The target is UPF0102 protein C8D97_110163 from Gammaproteobacteria, or possibly one domain of it. Its binding site combines helices and loops, with hydrophobic side chains set among positively charged ones.

Target sequence: MKLLQRILKPKKLLNNQSLNLNSPSQKMGDFYEQKALKQLEAQGLTCLEKNFCCKLGEIDLIMQQQQTIVFIEVRYRKQNKFGSALESVTPSKQAKLIRTANLYLTQHQLHNKAACRFDVVTFDNEQFNWIKNAFSS

Starting design, an 86-residue minibinder: SEERERLRREYFRKRRELIYKMGVAYRAYIKTERKLEEAKEKGGEGGEERAKELEEQIDKIEEDLLLLLTDFMANELDYKDIFINQ

Structure prediction before any mutation:
């Protein structure tokens, strides 16, 4: 009983217990997640949840476009780093996002009831880019 | 129909498999938690290092249990949609 409650319940509590909320990288991630949220809301999407976290993984933004649930990974790159925020999400990260999304859908009784997709939002040198259907489940 | 009977058989097969796997994972959890208590009672630098290893094992088992539970509930929702909520 206690194990089941611990496994099923506090996704935000787990997230807060392990994080330094004042770290520079946490503040940077929060900034771009909020920026992505604002831009996607301007495109007509509605926010359902931010920073959904559980033992299976994390999802930056969960939004809704019409009847479709949209799971969003937000990525960014500073000017002085190699690589690109536009790089594909690795298969390992994709698996974590998919299993975390499945938990979300099941908890909300939306398994096999809601259309869903996985999008990536990038900020490369402050340039916003929205990649719809970045990968499939 | 034959398709409905196939779907019913698949549901019960999956349900049995998931219950079995959850039982196995639960036994591993209980066993590992006992070992963790023993390591904490031993104490010292060796006991602390052992406890950290066992805590990582417990986290993995909890992750596995959540995956199994998610699949179990998804299978229950599918059954409900096919055989109850028509």
């Amino acid at each position: 009983m206690k194990l089941l409650q611990r496994i099923l319940k506090p996704k935000k509590l787990l997230n807060n217990q392990s994080l330094n909320l004042n770290s520079p990288s946490q503040k940077m991630g929060d900034f771009y997640e909020q920026k992505a949220l604002k831009q996607l809301e301007a495109q007509g999407l509605t926010c359902l949840e931010k920073n959904f976290c559980c033992k299976l993984g994390e999802i930056d933004l969960i939004m809704q476009q019409q009847q479709t649930i949209v799971f969003i990974e937000v990525r960014y790159r500073k000017q002085n780093k190699f690589g690109s925020a536009l790089e594909s999400v690795t298969p390992s990260k994709q698996a974590k996002l998919i299993r975390t999304a499945n938990l979300y859908l099941t908890q909300h009784q939306l398994h096999n009831k809601a259309a869903c997709r996985f999008d990536v939002v990038t900020f490369d040198n402050e340039q916003f880019n929205w990649i719809k259907n970045a990968f499939s489940s | 129909s034959e398709e409905r009977e196939r779907l019913r058989r698949e549901y019960f097969r999956k349900r049995r498999e998931l219950i079995y796997k959850m039982g196995v994972a639960y036994r591993a959890y209980i066993k590992t938690e006992r070992k963790l208590e023993e390591a904490k009672e031993k104490g010292g630098e060796g006991g602390e290092e052992r406890a950290k290893e066992l805590e990582e094992q417990i986290d993995k088992i909890e992750e596995d249990l959540l995956l199994l539970l998610t699949d179990f509930m998804a299978n229950e929702l599918d059954y409900k949609d096919i055989f109850i909520n028509q």

The binder's second helix makes most of the contacts, while Tyr26 and Tyr29 on its first helix rest against target Leu3. All structures and binding outcomes here are computed predictions, not measurements. Each step modifies the current lead, the best design so far.

Q: What does E62R+L69I do to the starting design?

A: Predicted affinity falls sharply. In the lead, binder Glu62 forms salt bridges with target Arg6 and Lys55, and binder Leu69 touches target Leu8. The variant cannot be placed reliably. Arginine would probably repel those positive neighbours, though its effect is not isolated.

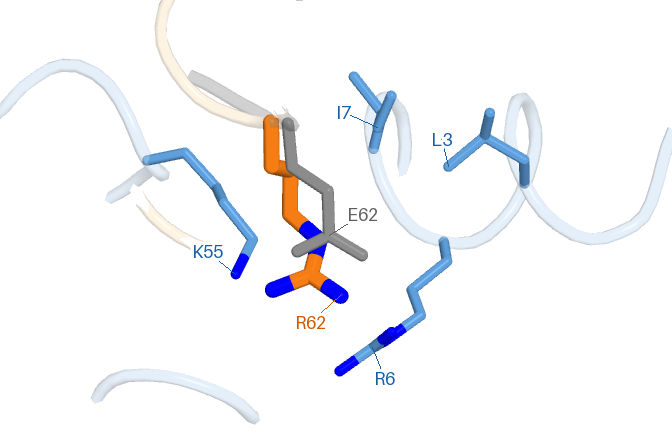
E62R overlaid on the earlier pose, with the old side chain gray, the new one orange, and target Leu3, Arg6, Ile7 and Lys55 blue. Throughout, dashed lines are the polar contacts of just the one model drawn; the discussion ignores those that don't recur across predictions.

Q: How does L77M+D78G fare?

A: This is expected to be a much weaker binder. Leu77 lies against target His111, and Asp78 hydrogen-bonds to target His111 and Asn112. The new contacts are uncertain, but glycine has no side chain for such bonds and may loosen the helix.

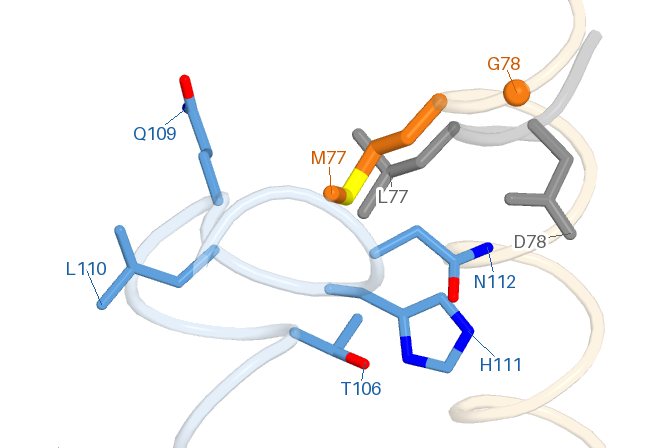
L77M+D78G near target Thr106, Gln109, His111 and Asn112.

Q: What about D78F+D81L?

A: Predicted affinity is far lower, with no dependable binding arrangement. Hydrophobic side chains can replace neither Asp78's hydrogen bonds nor Asp81's salt bridge to target Lys113, which may leave this polar loop without partners.

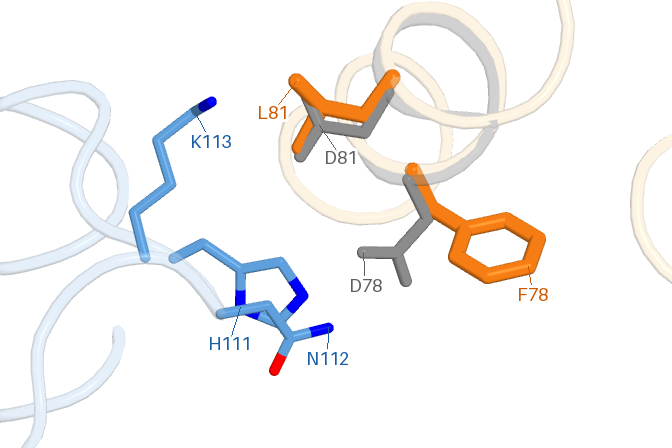
D78F+D81L overlaid on the earlier pose, beside target His111, Asn112 and Lys113.

Q: What follows from L66Y+L77H?

A: The modelled interface deteriorates badly. Binder Leu66 nestles among target Lys55, Leu56 and Leu103, where tyrosine may be too bulky. The geometry is unresolved, however, and replacing the leucine beside target His111 could also matter.

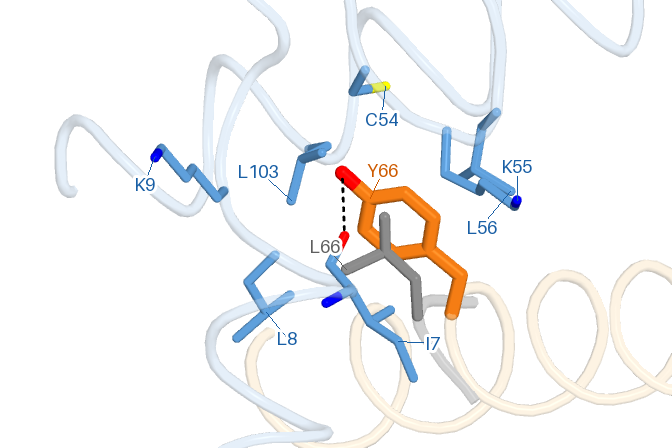
L66Y among target Ile7, Cys54, Lys55, Leu56 and Leu103.

Q: How does the design respond to E62D+A74Y?

A: Predicted affinity falls steeply, and the binder's position becomes uncertain. Aspartate keeps the charge but may not reach both target Arg6 and Lys55. Tyrosine could also crowd target His111, which the small Ala74 touches.

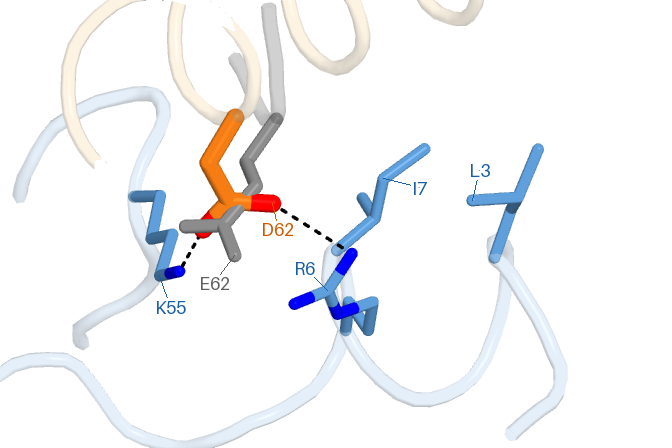
E62D facing target Arg6, Ile7 and Lys55.

Q: And E62L+T70I?

A: A far weaker binder is expected. Leucine cannot form Glu62's salt bridges, and isoleucine adds bulk where binder Thr70 meets target Leu103. No trustworthy complex emerges. Every replacement of Glu62 has now accompanied a large loss, though always alongside another substitution.

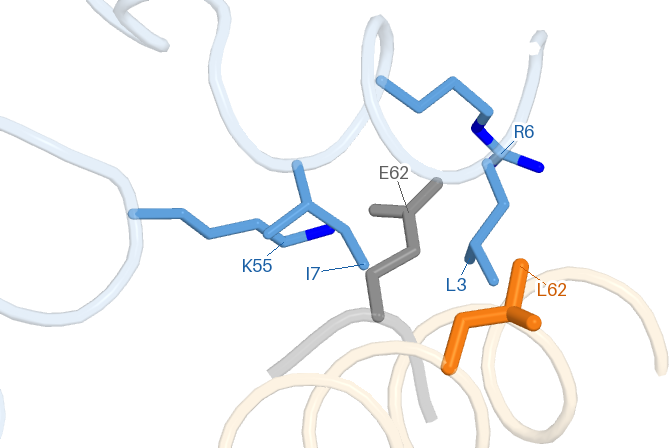
E62L with target Leu3, Arg6, Ile7 and Lys55.

Q: What happens with E63S+T70I?

A: Predicted affinity is lower, and the new contacts cannot be read with confidence. Serine gives up Glu63's salt bridge to target Arg99. The loss is milder than in the previous step, which shares T70I, suggesting that E63S costs less than E62L.

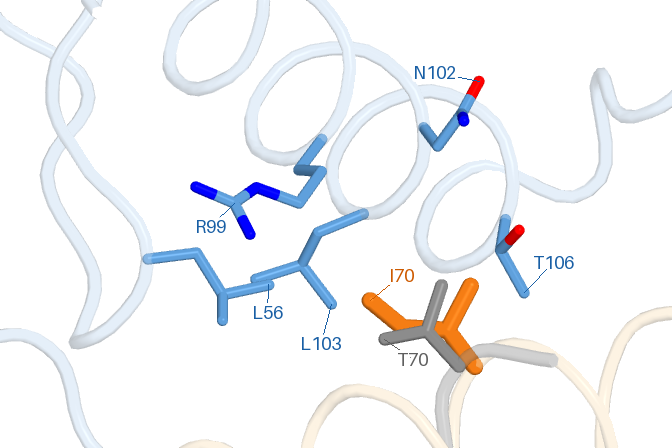
T70I near target Leu56, Arg99, Asn102 and Leu103.

Q: Where does A74G+D78E take the design?

A: The modelled interface deteriorates. Both original residues contact target His111. With no reliable structure, we can only infer that glycine weakens the packing or the helix, or that the longer glutamate misaligns the hydrogen bonds.

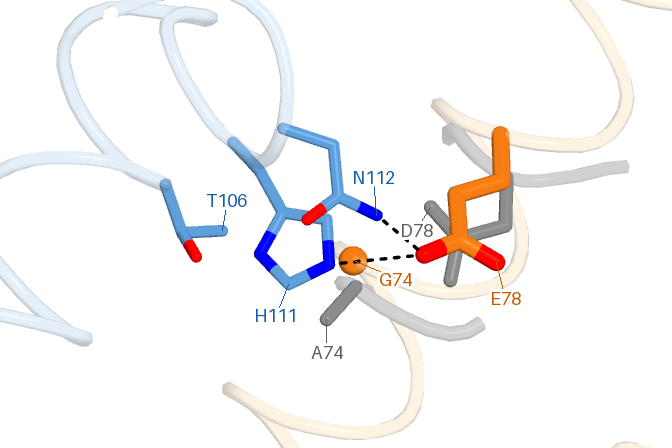
A74G+D78E beside target Thr106, His111 and Asn112.

Q: What is the effect of E63V+T70Y?

A: Predicted affinity falls a long way, leaving the binding geometry in doubt. Valine has no charge to pair with target Arg99, and tyrosine may not fit where threonine meets target Leu103.

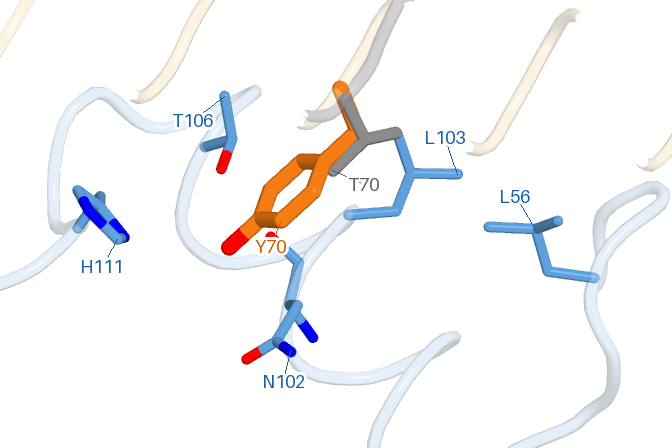
T70Y overlaid on the earlier pose, near target Asn102, Leu103 and Thr106.

Q: How does L65E+L66Q compare with the current lead?

A: It is expected to be a much weaker binder. Leu65 covers target Leu3, while Leu66 reaches target Leu56 and Leu103. Polar replacements probably suit this oily surface poorly, although their placement is unclear.

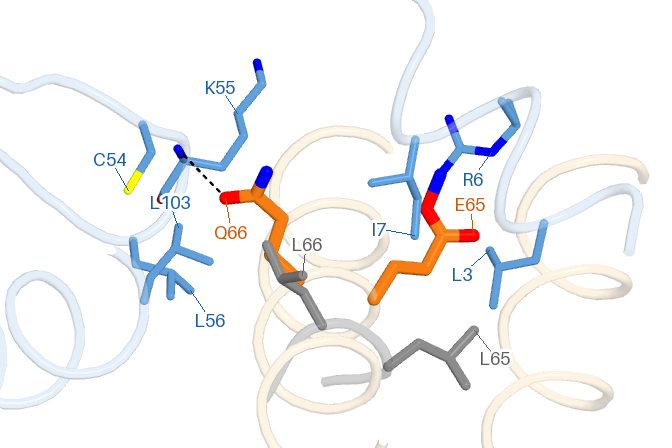
L65E+L66Q with target Leu3, Ile7, Leu56 and Leu103.

Q: What comes of Y29N+L77Q?

A: Predicted affinity is about the same, so the starting design remains the lead. Asn29 still touches target Leu3. Gln77 trades leucine's packing against target His111 for glancing contact with Gln109, His111 and Lys113. Elsewhere, binder Glu33 gains a salt bridge to target Arg6, so gains and losses may cancel.

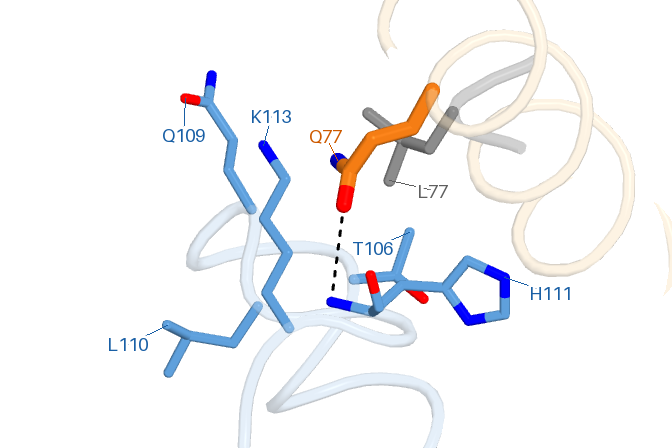
L77Q near target Gln109, His111 and Lys113.

Q: How does D59Y+D81E turn out?

A: The modelled interface deteriorates severely. In the lead, binder Asp59 forms a salt bridge with target Lys55, and binder Asp81 forms one with target Lys113. The variant's placement is too uncertain to show new contacts. Tyrosine removes the charge facing Lys55, a possible cause of the loss, though the longer glutamate at 81 may also fit less well.

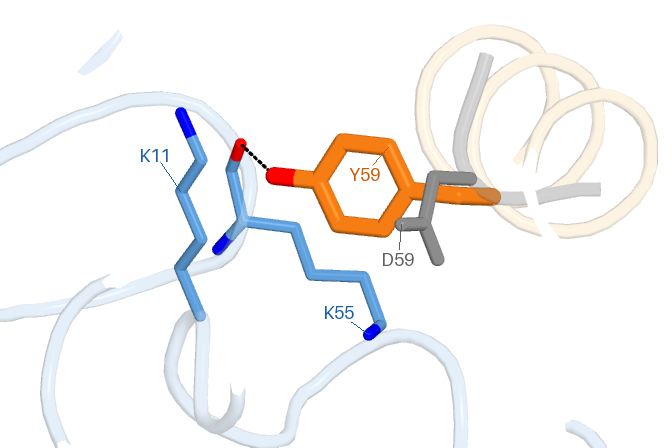
D59Y near target Lys11 and Lys55.

Q: What does L77Q+D81N do?

A: Predicted affinity rises, and this becomes the current lead. Gln77 now fits against target Thr106, Gln109 and His111, hydrogen-bonding to Gln109 and to the backbone of the other two. Asn81 loses the salt bridge to target Lys113, only brushing it and His111. Glutamine's amide offers bonds that leucine cannot, a plausible source of the gain. Yet L77Q brings no net gain when paired with Y29N, so the accompanying substitution appears to matter.

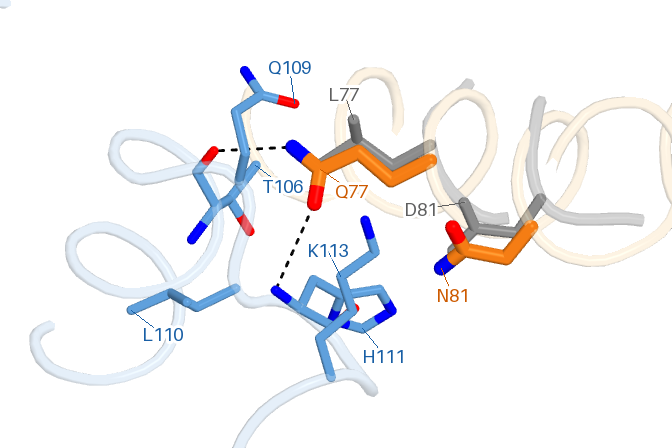
L77Q+D81N beside target Thr106, Gln109, His111 and Lys113.

Q: How does T70I+D78E fare on this new lead?

A: Predicted affinity is far lower. Binder Thr70 touches target Asn102 and Leu103, and Asp78 still bonds to target His111 and Asn112. The variant has no well-defined placement, but either larger side chain might disturb this fit. Both substitutions also appear in earlier losses.

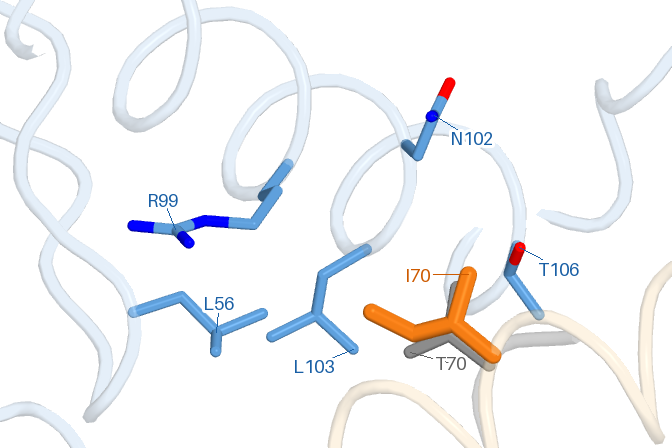
T70I beside target Asn102, Leu103 and Thr106.

Q: What about T70V+A74M?

A: The modelled interface improves, and both substitutions are carried forward. Val70, close to threonine in size, keeps the contacts with target Asn102 and Leu103. Met74 retains alanine's contact with target His111 and also reaches Asn102 and Thr106. Its flexible chain may fill space that a rigid tyrosine cannot, though the gain belongs to the pair.

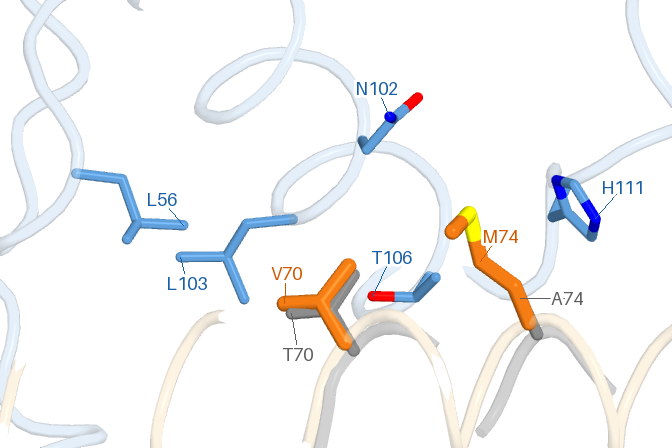
T70V+A74M with target Asn102, Leu103, Thr106 and His111.

Q: What happens with D71E+K80E?

A: Predicted affinity is higher, making this the current lead. Binder position 71 has no consistent target contact before or after, and Glu80 merely grazes target Gln109, where Lys80 has no stable partner. These contacts do not explain the gain, although a more negative binder may suit this positive site.

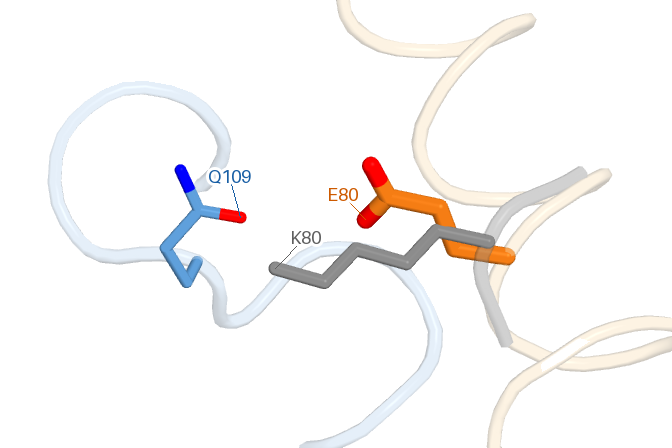
K80E beside target Gln109.

The best design carries T70V+D71E+A74M+L77Q+K80E+D81N. Its interface is confidently modelled, and its predicted affinity is far higher than the starting design's.

Final sequence: SEERERLRREYFRKRRELIYKMGVAYRAYIKTERKLEEAKEKGGEGGEERAKELEEQIDKIEEDLLLLLVEFMMNEQDYENIFINQ

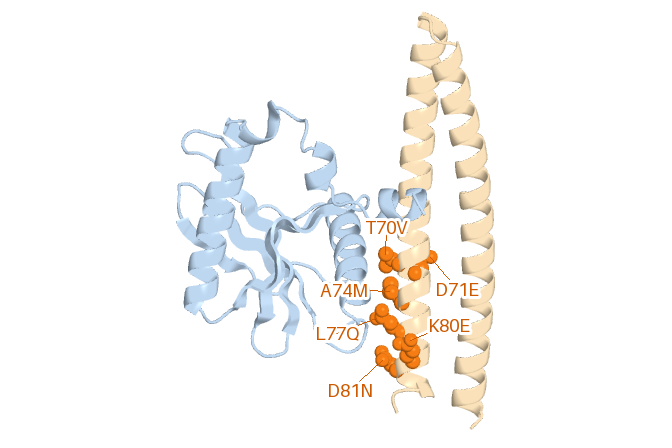
The final complex, with the target pale blue, the binder pale orange and side chains that differ from the start as orange spheres.

The predictions favor a hydrophobic core flanked by polar contacts. Binder Tyr26, Tyr29 and Leu65 cover target Leu3, while Leu66 sits among target Ile7, Cys54, Lys55, Leu56 and Leu103, and Leu67 meets target Arg99. A compact Val70 suits target Asn102 and Leu103, and the flexible Met73 and Met74 lie against target Thr106. At one end, the predictions favor Glu62 pairing with target Arg6 and Lys55. At the other, they favor the amides of Gln77 and Asn81 bonding to the target backbone, with Asp78 engaging target His111 and Asn112.

Because the substitutions come in pairs, cautions about single positions are inferences. The predictions favor keeping binder Asp59, Glu62, Glu63 and Asp78, and avoiding polar residues at 65 and 66, anything larger than valine at 70, and glycine or tyrosine at 74.